A minibinder for ribosomal protein uS15

The target was uS15, a protein of the small ribosomal subunit of Picrophilus torridus.

Target sequence: MARMHTRKRGRSGSKRIEVRERPSWIQYSDDEIKEMIVKMRKQGMTKSMIGIRLRDQYAIPGTRPVLHMKLGQVLKENNLESDVPEDLQALIERYKRAMKHLSLNKHDMNNKRKAQLIMSKMLRLIRYYKRTSRLPQDWSLERVLQ

Its binding site was a mostly helical surface near the C-terminus, where leucine, methionine and aromatic side chains lay among lysines and arginines. The binder was a helical miniprotein of 64 residues.

Starting binder sequence: DDVEDELEDTLEEILEVAAENENVSYDDFKMIFELMILGNDSPPEKLPKILEMAKEMLEKIRSQ

Every effect on binding described here was calculated from a modelled structure, and neither structures nor effects were measured. Each mutant was made from the best design so far, the incumbent, and compared with it.

Mutant 1. Phe29Asn and Asp41Tyr, both in the binder's second helix, were together predicted to impair binding. Phe29 had rested against target Leu102, Lys112 and Gln116, while Asp41 had formed a salt bridge with target Lys130. The mutant could not be placed reliably on the target. Losing either the nonpolar ring or the charge pair might have been responsible, and the starting design remained the incumbent.

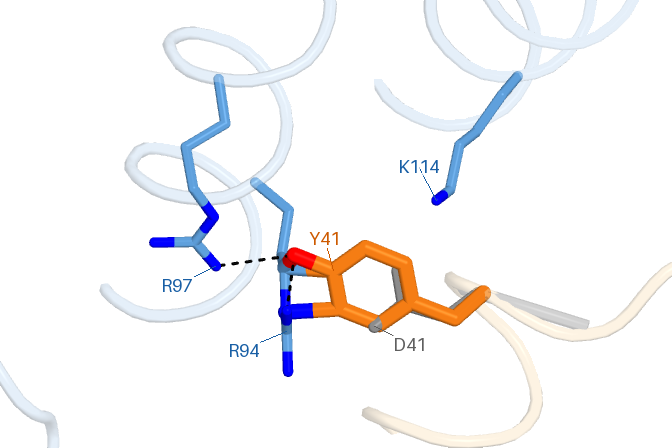
Asp41Tyr is shown with the old binder laid onto the new pose, the old side chain in gray, the new in orange, and target Arg94, Arg97 and Lys114 in blue. Each close-up shows one of several predicted models, with close polar atoms joined by dashes; a bond that most other predictions lack is treated as absent in the text.

Mutant 2. Asn21Tyr, in the loop after the binder's first helix, left predicted affinity about the same. The asparagine had only grazed target Met109 and Lys112, and the larger tyrosine merely brushed Met109, suggesting a peripheral position. Salt bridges appeared elsewhere, from binder Asp5 and Glu8 to target Arg127 and Arg124 respectively, but brought no net gain. The mutation was not kept.

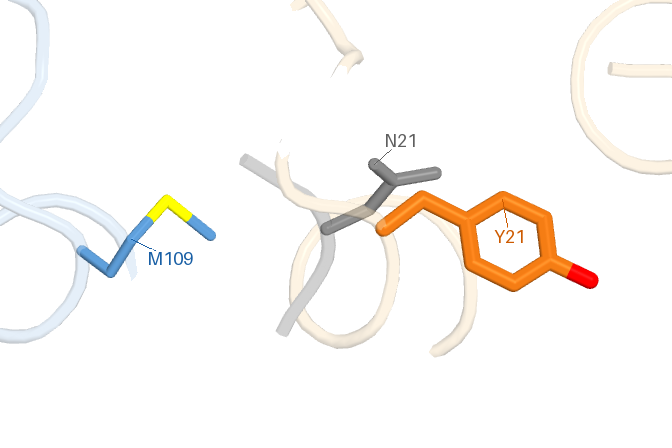
Asn21Tyr is shown beside target Met109.

Mutant 3. With Tyr26Phe in the binder's second helix and Glu45Ser in its third, the modelled interface was neither better nor worse. Phenylalanine lay against target Leu102, Ser103 and Lys106 just as tyrosine had, which implied that the ring mattered more than the hydroxyl. Binder position 45 made no lasting contact with the target in either form. Neither mutation was carried forward.

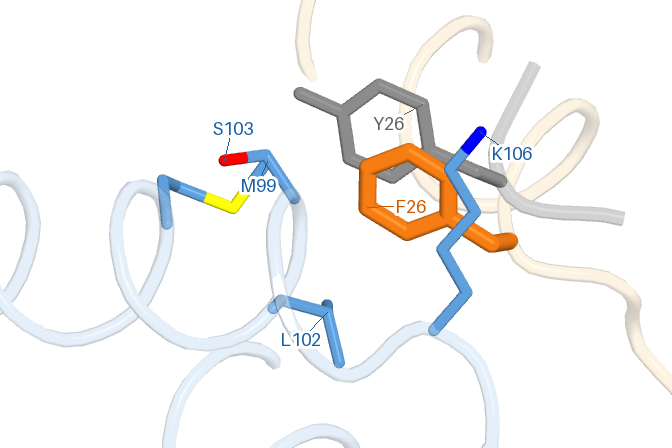
Tyr26Phe is shown with target Met99, Leu102, Ser103 and Lys106.

Mutant 4. The binder carrying Phe29Arg alone was predicted to bind worse. The ring that had met target Leu102, Lys112 and Gln116 was gone, and no dependable binding pose emerged. A positive charge was probably ill suited to a place between a leucine and a lysine, where it would shed water and approach a like charge. The incumbent stood.

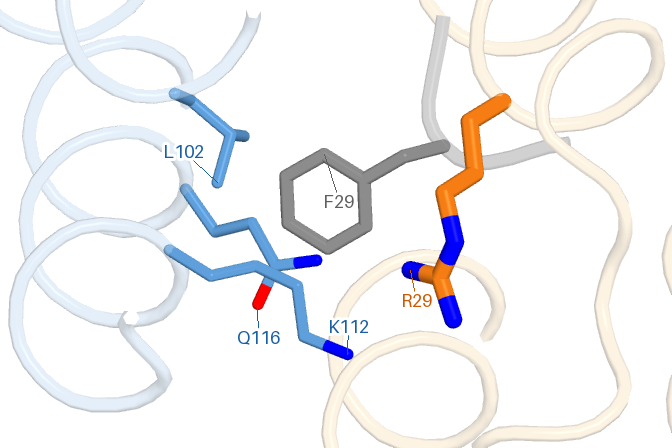
Phe29Arg is shown with target Leu102, Lys112 and Gln116.

Mutant 5. Predicted affinity decreased when Phe29Met was combined with Asn40Asp in the second helix. Binder Phe29 had occupied the patch around target Leu102, and binder Asn40 had leaned on target Arg127. Methionine preserved nonpolar character and aspartate might have paired with arginine, yet the mutant's position on the target was uncertain, leaving no contacts to explain the result. Both mutations were dropped.

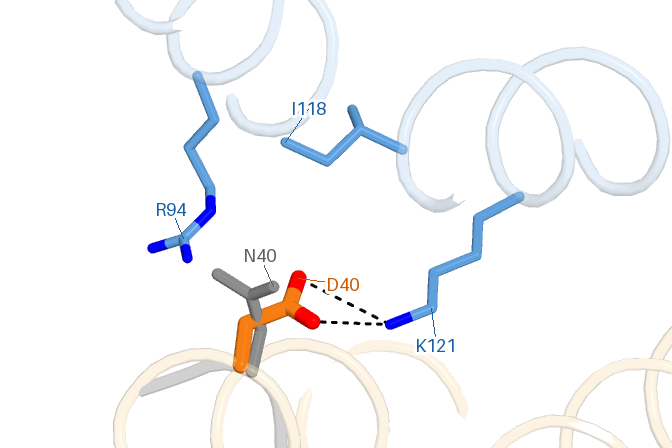
Asn40Asp is shown with target Arg94, Ile118 and Lys121, the old binder being laid onto the new pose.

Mutant 6. Glu8Gln and Ala19Val, both in the first helix, were predicted to improve binding. Glu8 had lacked a steady partner, whereas glutamine lay along target Arg127 and hydrogen-bonded to it. Ala19 had made a backbone hydrogen bond to target Gln116; valine made one to target Arg113 and packed against both residues. Farther away, binder Asp41 gained hydrogen bonds to the backbone of target Leu141 and Glu142. Either mutation could have supplied the benefit, and the double mutant became the incumbent.

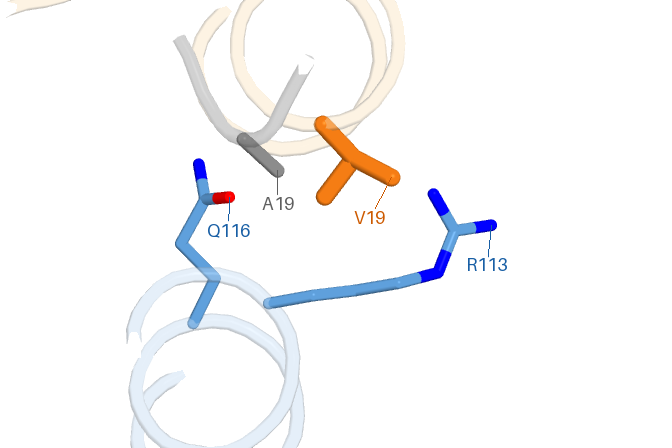
Ala19Val is shown with target Arg113 and Gln116.

Mutant 7. Glu20Asn, at the end of the first helix, was expected neither to help nor to hurt. The glutamate had no stable target contact, and the asparagine scarcely reached target Met109. Changes elsewhere may have offset one another: for example, binder Glu16 gained a salt bridge to target Arg113, while binder Val24 lost its backbone hydrogen bond to target Lys112. The incumbent was retained.

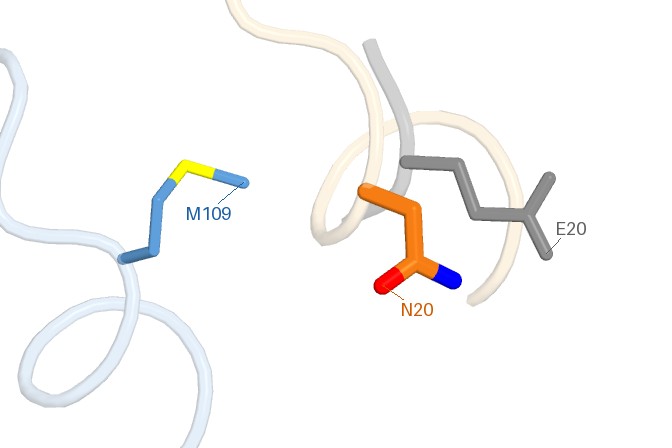
Glu20Asn is shown near target Met109, with the old binder superimposed on the new pose.

Mutant 8. The modelled interface deteriorated sharply with Val24Gln in the binder's loop and Asn40Asp in its second helix. In the incumbent, the backbone of Val24 had bonded to target Lys112, and Asn40 had touched target Leu123. The mutant found no trustworthy pose and was discarded. Aspartate at position 40 had now accompanied two predicted losses, but it had a companion mutation each time, so its own effect was unresolved.

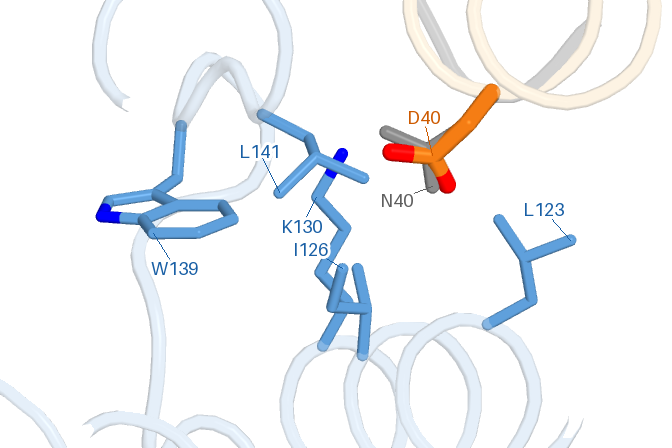
Asn40Asp is shown with target Leu123, Ile126, Lys130, Trp139 and Leu141.

Mutant 9. Phe33Met, in the middle of the second helix, increased predicted affinity. Phenylalanine had contacted target Tyr95, Met99, Ala115, Gln116 and Met119, of which methionine kept only Tyr95 and Met119. Among neighbouring changes, binder Phe29 exchanged target Gln116 for Met99, and binder Ile37 reached target Leu141. The flexible side chain may have let the helix settle more comfortably, despite touching less of the target itself. This mutant became the incumbent.

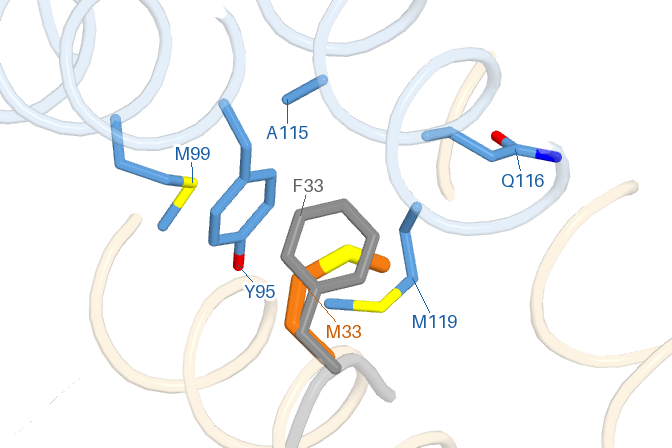
Phe33Met is shown with target Tyr95, Met99, Ala115, Gln116 and Met119.

Mutant 10. Asp41Asn, at the end of the second helix, was expected to hurt binding. Aspartate had hydrogen-bonded to the backbone of target Leu141 and Glu142, whereas asparagine only skimmed target Lys130, Trp139, Ser140 and Leu141. Binder Met36 and Ile37 also lost their packing against target Leu123 and Leu141 respectively. A carboxylate can accept hydrogen bonds from successive backbone NH groups, and a neutral amide of similar size was apparently a poor substitute. Asp41 stayed.

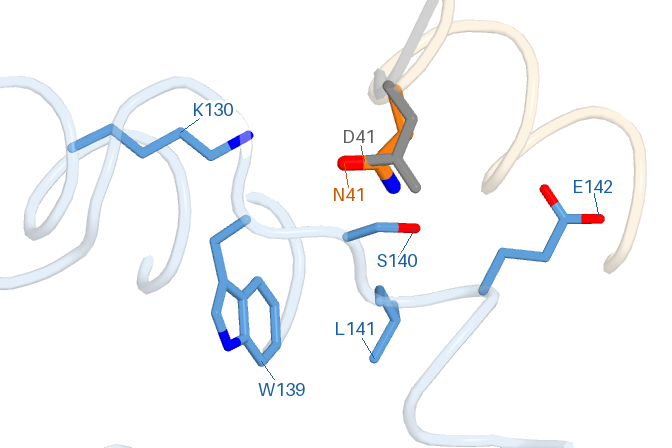
Asp41Asn is shown with target Lys130, Trp139, Ser140, Leu141 and Glu142.

Mutant 11. With Asn40Val, one position earlier, the binder was predicted to bind far better. Asparagine had touched target Leu123 and hydrogen-bonded to target Arg127. Valine gave up that bond but nestled among target Leu123, Ile126 and Leu141, while its backbone bonded to target Lys130. Binder Glu12 also gained a salt bridge to target Arg124. The large gain probably came from matching a compact hydrocarbon side chain to a nonpolar patch, and the mutation was carried forward.

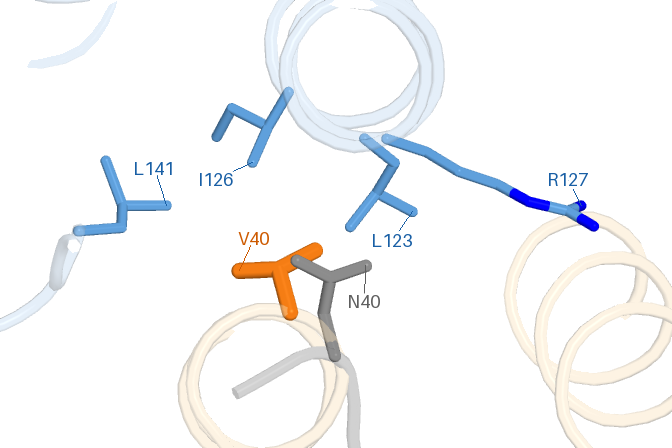
Asn40Val is shown with target Leu123, Ile126, Arg127 and Leu141.

Mutant 12. Gln8Met in the first helix and Asp41Lys in the second were predicted to impair binding severely. Gln8 had rested on target Arg127, and Asp41 had bonded to target Ser140 and the backbone of Leu141 and Glu142. Although lysine might have relieved the repulsion between binder Asp41 and target Glu142, its side chain could not accept hydrogen bonds. That was a plausible cause, but the mutant had no reliable pose and Gln8Met may have contributed. Both mutations were rejected.

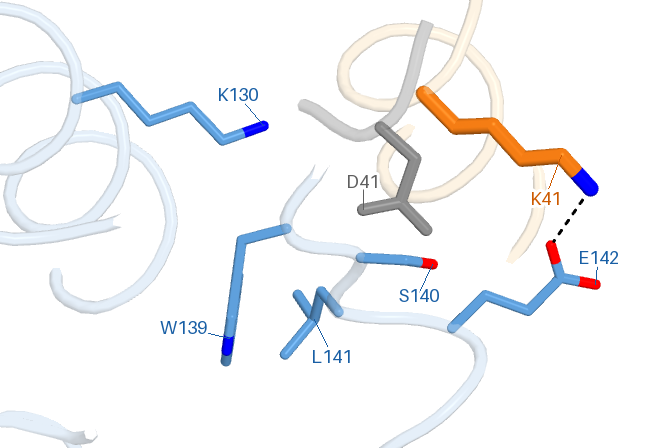
Asp41Lys is shown with target Lys130, Trp139, Ser140, Leu141 and Glu142.

Mutant 13. The modelled interface improved with Glu16Thr in the first helix and Phe29Leu in the second. Binder position 16 had no persistent target contact before or after. Leucine kept the phenylalanine's contacts with target Met99, Lys112 and Gln116 but not Leu102, while binder Gln8 and Leu11 gained contacts with target Leu123. A smaller nonpolar residue may have allowed the helices to seat better, though an indirect effect of threonine could not be excluded. Both mutations entered the incumbent.

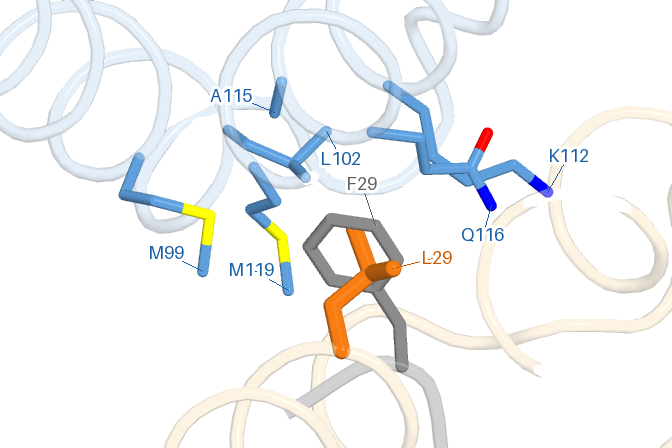
Phe29Leu is shown with target Met99, Leu102, Lys112, Ala115, Gln116 and Met119.

Mutant 14. Ala18Asn in the first helix and Val40Gln in the second decreased predicted affinity. Ala18 had made a backbone hydrogen bond to target Gln116, which asparagine hardly touched. Glutamine kept the valine's contacts with target Ile126 and Leu141 and added a hydrogen bond to target Lys130, but lost target Trp139. The extra bond may not have repaid the cost of placing an amide on a nonpolar patch, although the loss at binder position 18 could also have mattered. Neither mutation was kept.

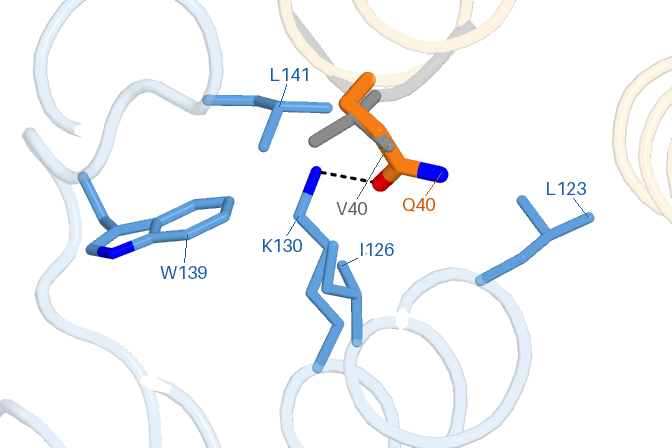
Val40Gln is shown with target Leu123, Ile126, Lys130, Trp139 and Leu141.

The best design overall was mutant 13, which carried Glu8Gln, Glu16Thr, Ala19Val, Phe29Leu, Phe33Met and Asn40Val. It was predicted to bind far better than the starting design, and its interface was modelled with confidence.

Final binder sequence: DDVEDELQDTLEEILTVAVENENVSYDDLKMIMELMILGVDSPPEKLPKILEMAKEMLEKIRSQ

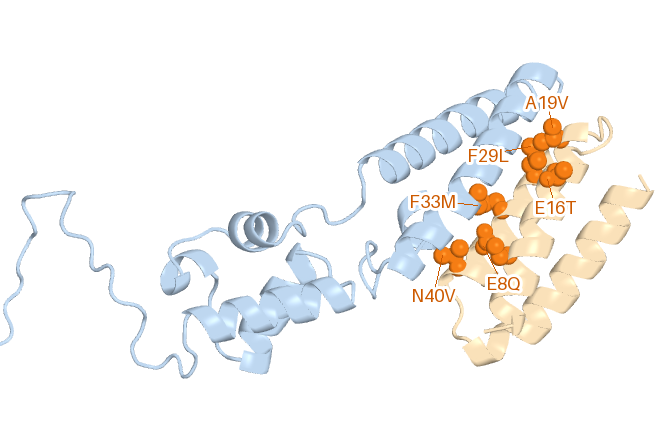
The final complex is shown with the target in pale blue, the binder in pale orange, and side chains that differ from the start as orange spheres.

Against this target, the predictions favored a nonpolar face on the binder's second helix. Binder Tyr26, Leu29, Ile32, Met33, Met36, Ile37 and Val40 covered a strip running from target Leu102 and Met99 through Met119 to Ile126 and Leu141. Single mutations gave the clearest preferences: valine over asparagine at binder position 40, flexible methionine over phenylalanine at 33, and aspartate over asparagine at 41, where it met the target's backbone. Either aromatic ring served at 26, and leucine suited 29, though it was tested only in a pair.

The binder's first helix and loop completed the modelled interface. Binder Glu4, Asp5 and Gln8 met target Arg127, binder Leu11, Leu15 and Val19 added packing, and the loop backbone bonded to target Lys112. The predictions disfavored arginine at binder position 29 and removal of the carboxylate at 41, and, less certainly, asparagine at 29 and aspartate or glutamine at 40. The mutations at the binder's peripheral positions 20 and 21 offered no predicted gain.